User: How can a small helical binder grip a site that mixes exposed hydrophobic side chains with strand backbone that needs hydrogen-bond partners? The target is a BON domain-containing protein from an unclassified Dyella, possibly just one domain of it.

Target: MARITGEFDGYTYEAIWDLPTDHRILWNAKVRNSRGDIAGTPGGSILVLGDASELSNEESVRQTVATAIGGGVGVDREV

Starting binder, 66 residues: SSPFLRELKAVLSPRITAGIRADPSFEREFAARLERLVRSARTSEQRILANFAILVLEHVARRLRQ

In silico complex, binder last:
């Protein structure tokens, strides 16, 4: 199990993820808005294929959390 | 529009919620279609987009089970 922190679009997050099993990364994140309030706890799976152009596992998780925030998927977006 | 984008739009149509609600096995069907899209992706942009669609499907399915 690995843990990362980051920020996107004014939100901060802490995410955990495991090494790929059956080509999938299972991940979960706690996302906070700019006031520090919990905006959501998105999570899911990322299908990884391991080809030469694939992002690292960590970067795949960062991109996926960013798309969850940007798309409001499991994250309450501020008005 | 490319065949990739047509399939992606078909899976993410507004009917995704209605389809799963009418027949829960449609979640499995939609998941299989999106997995094939990830495997068929030729660019990192396509792969990121297909994986975002998987996230949407998982979110919708989770909400319907609540």
């Amino acid at each position: 199990m690995a843990r990362i922190t980051g920020e996107f679009d004014g939100y901060t997050y802490e995410a955990i993820w495991d090494l790929p099993t059956d080509h999938r990364i299972l991940w979960n994140a706690k996302v906070r808005n700019s006031r520090g309030d919990i905006a959501g706890t998105p999570g899911g799976s990322i299908l990884v294929l391991g080809d030469a152009s694939e992002l690292s596992n960590e970067e795949s998780v960062r991109q996926t959390v960013a798309t969850a925030i940007g798309g409001g998927v499991g994250v309450d977006r501020e008005v | 529009s490319s065949p990739f984008l047509r399939e992606l739009k078909a899976v993410l149509s507004p009917r995704i919620t209605a389809g799963i609600r009418a027949d829960p096995s449609f979640e499995r069907e939609f998941a299989a279609r999106l997995e094939r899209l990830v495997r068929s992706a030729r660019t990192s942009e396509q792969r990121i987009l297909a994986n975002f669609a998987i996230l949407v499907l998982e979110h919708v399915a989770r909400r319907l089970r609540q």

Advisor: It has to bury the greasy surface without stranding polar groups. All structures and binding outcomes here are computed predictions, not measurements. Each trial makes one mutation in the best design so far, and only improvements carry forward.

User: I'm deciding whether to order F52R, in the binder's third helix. Does it bind better or worse?

Advisor: Worse; predicted binding drops. Phenylalanine rests against target T67 and V73, while arginine finds no lasting partner. Binder L55 picks up T67, but that apparently cannot replace the ring.

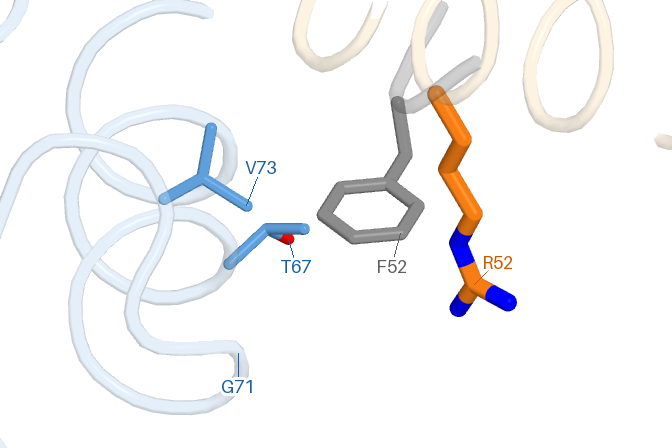
F52R beside target T67, G71 and V73, with the old side chain gray, the new one orange and target residues blue. In every panel, a dashed line is a polar contact in that particular model; only those that persist from model to model count as bonds in the text.

User: Thinking about N51R, one position earlier. Worth it?

Advisor: Probably not; binding is predicted to fall sharply. Asparagine touches target I46 and hydrogen-bonds to the backbone of target L47. Arginine leaves the model without a reliable complex, perhaps because it is too long for that spot.

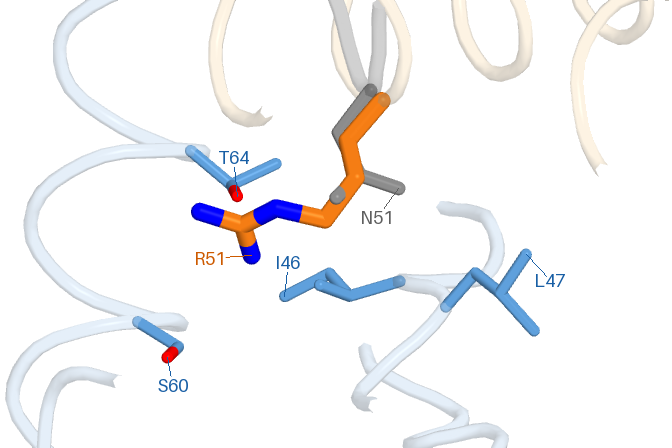
N51R laid onto the earlier pose, with target I46, L47, S60 and T64.

User: Is complex formation favoured or disfavoured by R62H, near the binder's C-terminus?

Advisor: Neither; it is predicted to be about the same. Arginine hydrogen-bonds to the backbone of target G43, while histidine makes no persistent contact. That bond alone seems dispensable.

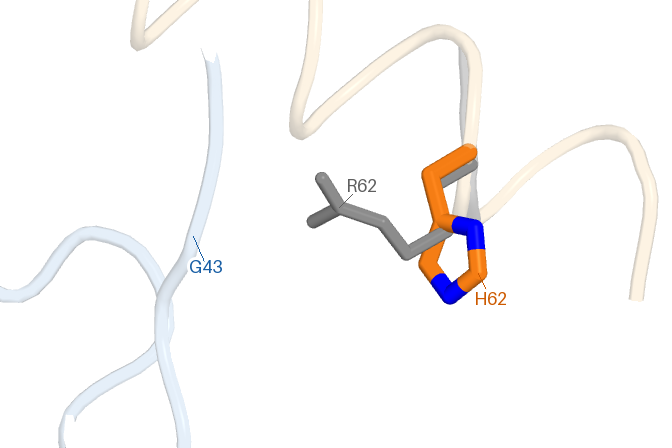
R62H near target G43.

User: Would R62L bind better or worse?

Advisor: Much worse, the model predicts. The bond to target G43 gives way to an uncertain binding mode. Since histidine loses that bond harmlessly, the contacts don't explain this drop.

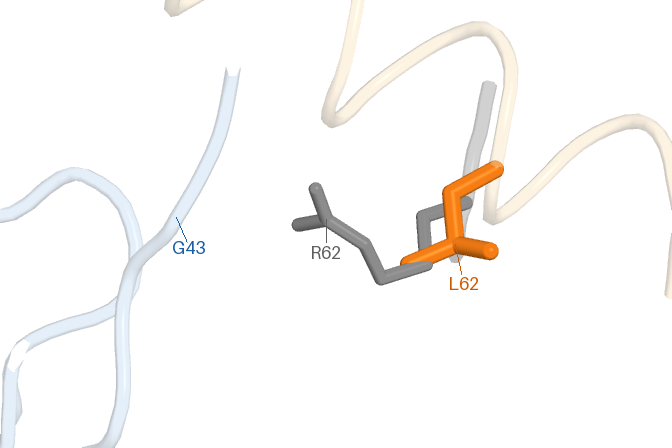
R62L near target G43.

User: Is E35Q, in the second helix, worth a trial?

Advisor: Probably not; a large loss of binding is expected. Glutamate forms a salt bridge with target R24 and lies against target L47. Glutamine keeps the shape, yet no dependable pose emerges, which suggests the charge matters.

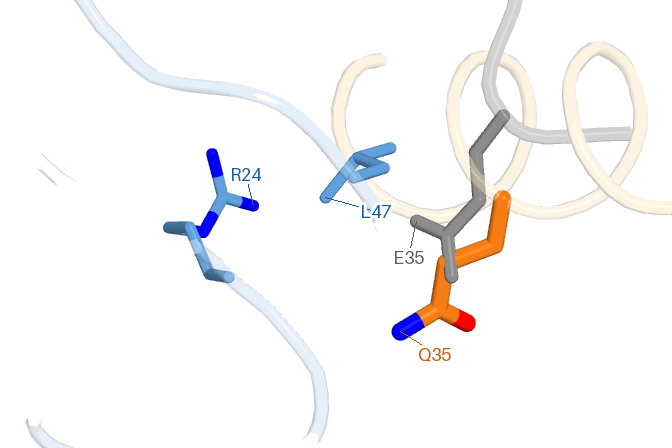
E35Q with target R24 and L47.

User: Does E58N, in the third helix, favour the complex?

Advisor: It is strongly disfavoured in the prediction. Glutamate covers target G44 and hydrogen-bonds to both the backbone and side chain of target S45. Asparagine, shorter and neutral, may be unable to make both bonds, and the binder's placement becomes uncertain.

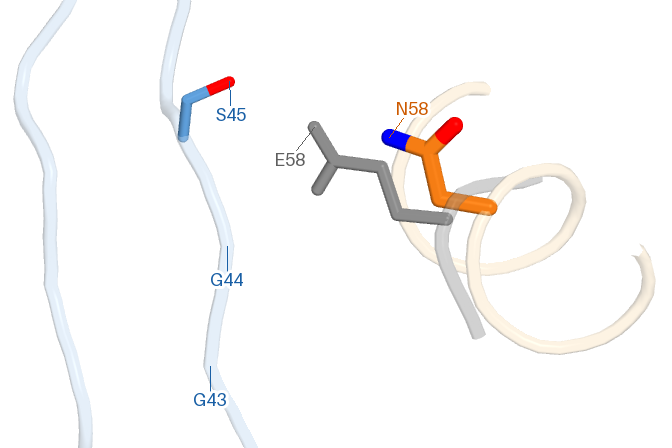
E58N with target G43, G44 and S45.

User: If I order F52E, should I expect better or worse binding?

Advisor: Far worse predicted binding. The ring's packing on target T67 and V73 is replaced by no trustworthy pose. A carboxylate is probably costly to bury against this largely nonpolar patch.

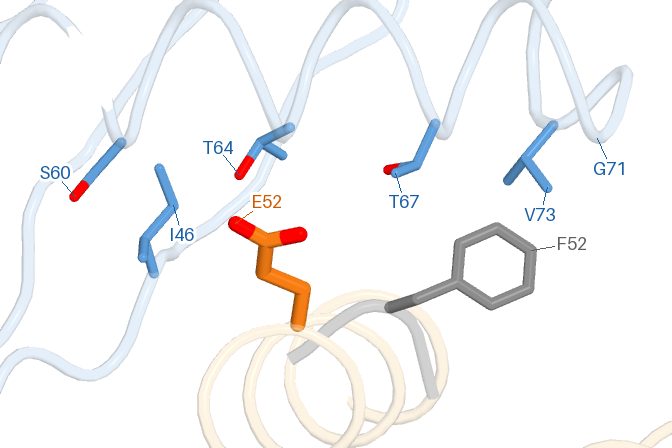
F52E laid onto the earlier pose, with nearby target residues including T67, G71 and V73.

User: Thinking about E35S. Worth it?

Advisor: Probably not; computed binding falls steeply. Serine lacks the charge to pair with target R24 and probably the reach to cover target L47. The model cannot place this variant confidently.

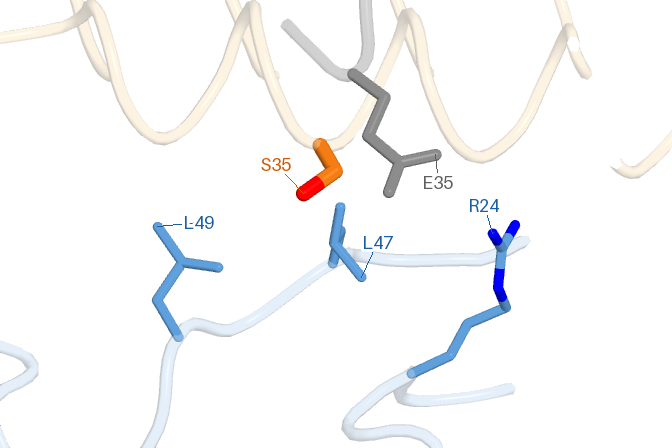
E35S with target R24, L47 and L49.

User: Is complex formation favoured by E58Y?

Advisor: It is predicted to be heavily disfavoured, and no convincing complex appears. Tyrosine can hydrogen-bond, but like asparagine it probably cannot reproduce the way a carboxylate engages target S45 twice.

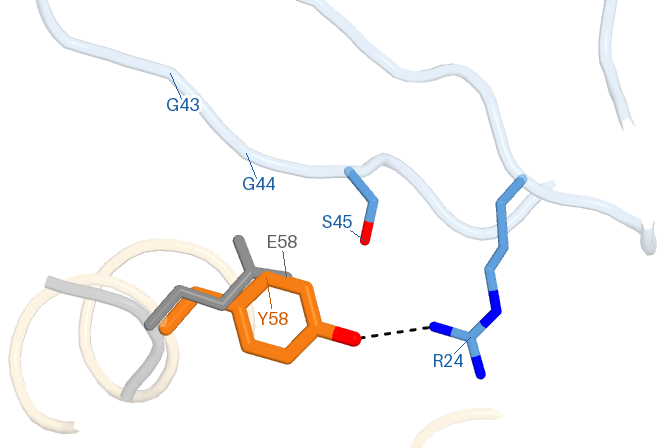
E58Y with target R24, G43, G44 and S45.

User: Better or worse with F52Q?

Advisor: Worse; modelled binding declines and the pose is unreliable. Glutamine is neutral, so charge cannot be the whole story here. All the replacements give up the hydrophobic ring against target T67 and V73, the likely common cause.

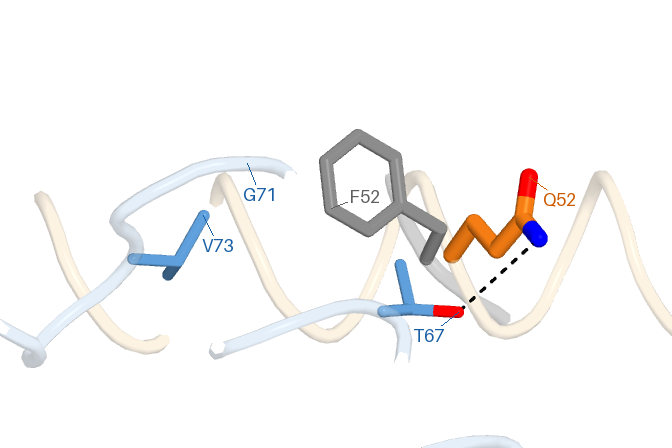
F52Q with target T67, G71 and V73.

User: Would E35L be worth making?

Advisor: Probably not; a major drop is predicted, with no settled pose. Leucine could in principle pack against target L47, but it cannot pair with target R24. Glutamine, serine and leucine all point to the missing negative charge.

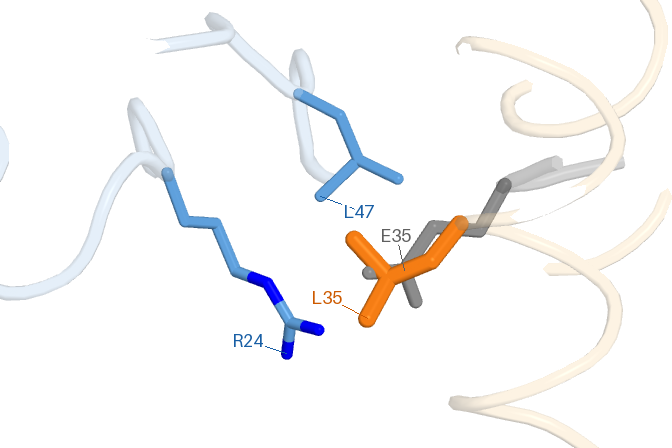
E35L with target R24 and L47.

User: Is the complex favoured or disfavoured by N51Q?

Advisor: Favoured, by prediction, so this becomes the best design so far. Glutamine keeps the hydrogen bond to the backbone of target L47, though its packing on target I46 lapses. Binder F52 gains target G71, while binder R47 loses its salt bridge with target E54. The slightly longer amide may let the helix settle more comfortably, where arginine overreaches.

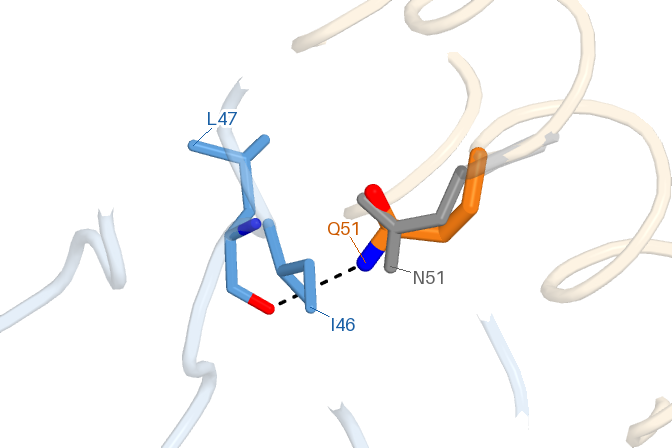
N51Q with target I46 and L47.

User: With Q51 in place, does P3E in the first helix bind better or worse?

Advisor: Neither; predicted binding is about the same. Neither proline nor glutamate steadily touches the target here, which fits the lack of effect.

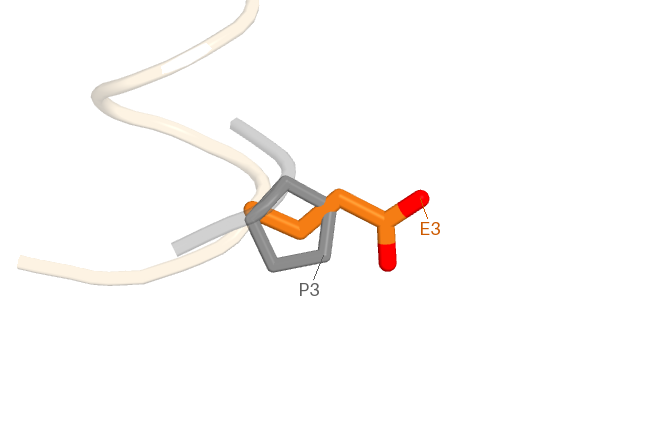
P3E, with no target residue close enough to draw.

User: Thinking about V56Y, in the third helix. Worth it?

Advisor: Probably not; binding is expected to weaken. Valine only grazes target V73, and tyrosine does no more despite its size. The contacts leave the loss unexplained.

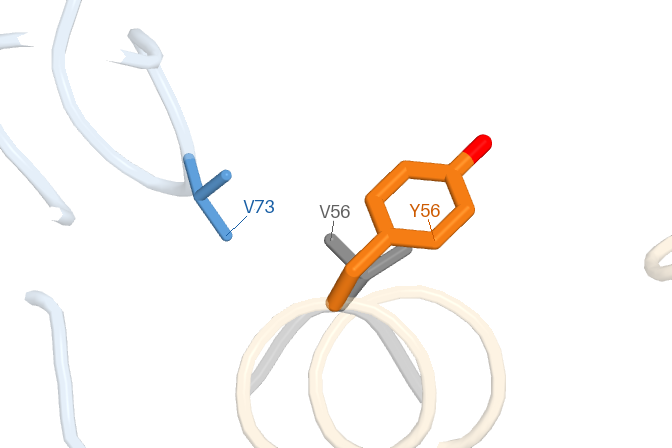
V56Y beside target V73.

User: Does R39W, in the second helix, favour complex formation?

Advisor: It is predicted to disfavour it. Both side chains lean on target L49, but binder F52 loses its contact with target G71. The rigid indole may nudge the binder out of position.

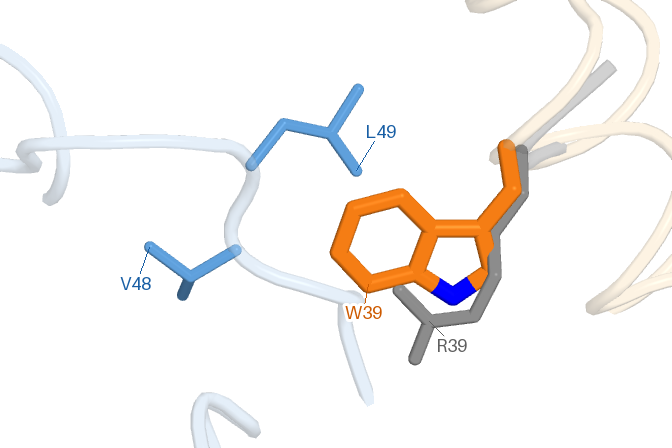
R39W with target V48 and L49.

User: And would R39A bind better or worse?

Advisor: Far worse in the prediction. Alanine no longer reaches target L49, the binder shifts, and binder V38 loses L49 too. Taken with tryptophan, this suggests that a long, flexible side chain fits here.

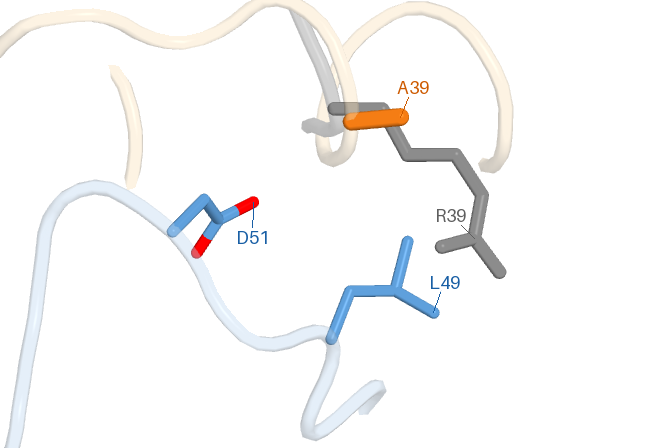
R39A with target L49 and D51.

User: Is L37R, also in the second helix, worth a trial?

Advisor: Probably, yes. A large gain in binding is predicted, making this the best design so far. Neither leucine nor arginine holds a contact with the target, but the binder's first helix now engages. Its L5 meets target T67, and its R6 packs against target G71 and hydrogen-bonds to the backbone of target G70. Binder E58 loses its packing on target G44. The effect seems indirect, perhaps through how the binder's helices sit together.

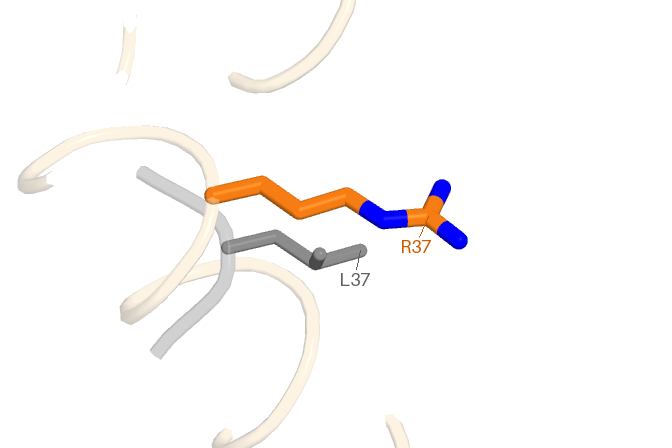
L37R, with no target residue close enough to draw.

User: With Q51 and R37 kept, is the complex favoured by R62S?

Advisor: It is strongly disfavoured, the model predicts. The arginine that bonds to target G43 is gone, and the docking becomes doubtful. Histidine's tolerance, against the losses with leucine and serine, hints that a large polar side chain is needed, though the contacts don't show why.

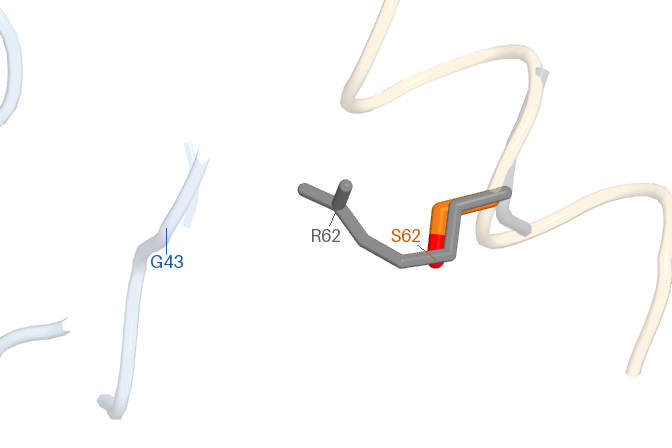
R62S near target G43.

User: Should I order V38F, in the second helix? Better or worse?

Advisor: Much worse; predicted binding drops. Phenylalanine packs against target L47 and L49 just as valine does. Binder R39 and Q51 even gain hydrogen bonds to the backbone of target V48 and S45 respectively, and binder I54 reaches target L47. But binder L5 and R6 lose their hold on target T67, G70 and G71. The larger ring may tilt the binder, trading away the first helix's grip.

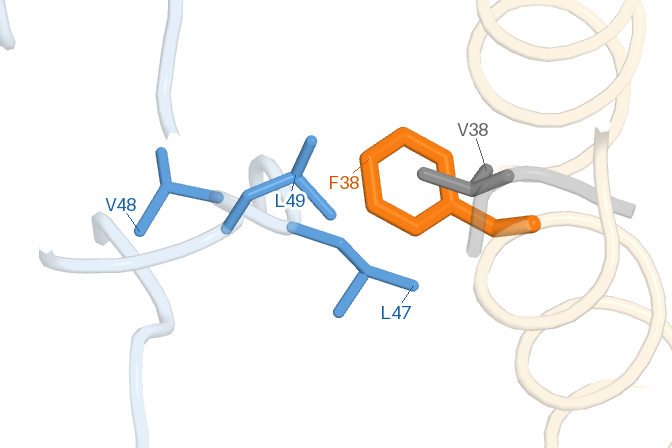
V38F with target L47, V48 and L49.

User: Which design comes out best overall?

Advisor: The one carrying N51Q and L37R. It is predicted to bind far better than the start, with a confidently modelled interface.

Final binder: SSPFLRELKAVLSPRITAGIRADPSFEREFAARLERRVRSARTSEQRILAQFAILVLEHVARRLRQ

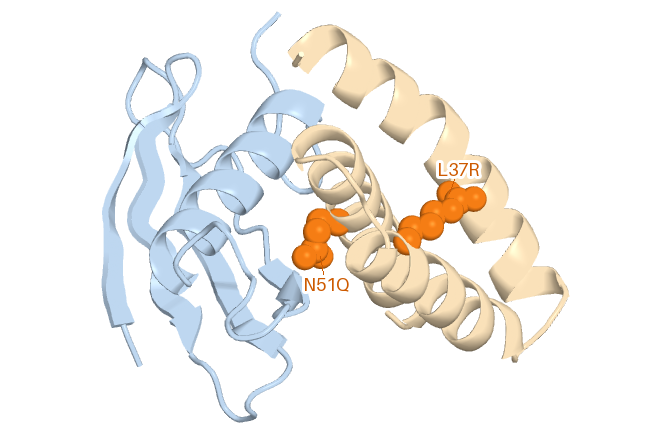
The final complex, with the target pale blue, the binder pale orange and the side chains that differ from the start as orange spheres.

User: So what does this target want from a binder?

Advisor: Along the target's strands, the predictions favour precisely matched polar groups. Binder E35 supplies a negative charge for target R24, binder E58 hydrogen-bonds twice to target S45, and binder Q51 offers an amide to the backbone of target L47. Beside them, a compact valine at binder position 38 and a flexible arginine at 39 cover the patch formed by target L47 and L49. Binder position 62 does best with arginine or histidine.

Against the target's helix and the following loop, the predictions favour hydrophobic packing. Binder F52 covers target T67, G71 and V73. Binder L55 sits on target W27, A68 and V73, and binder H59 on V73, though neither is tested by mutation. Arginine at binder position 37 is favoured without touching the target, apparently because it helps the first helix reach target T67, G70 and G71.

The changes to avoid, on these predictions, are neutralising binder positions 35 or 58, making 52 polar, putting arginine at 51, shrinking 39, placing leucine or serine at 62, and adding aromatic bulk at 38, 39 or 56. New contacts in one place may not repay the grip they cost in another.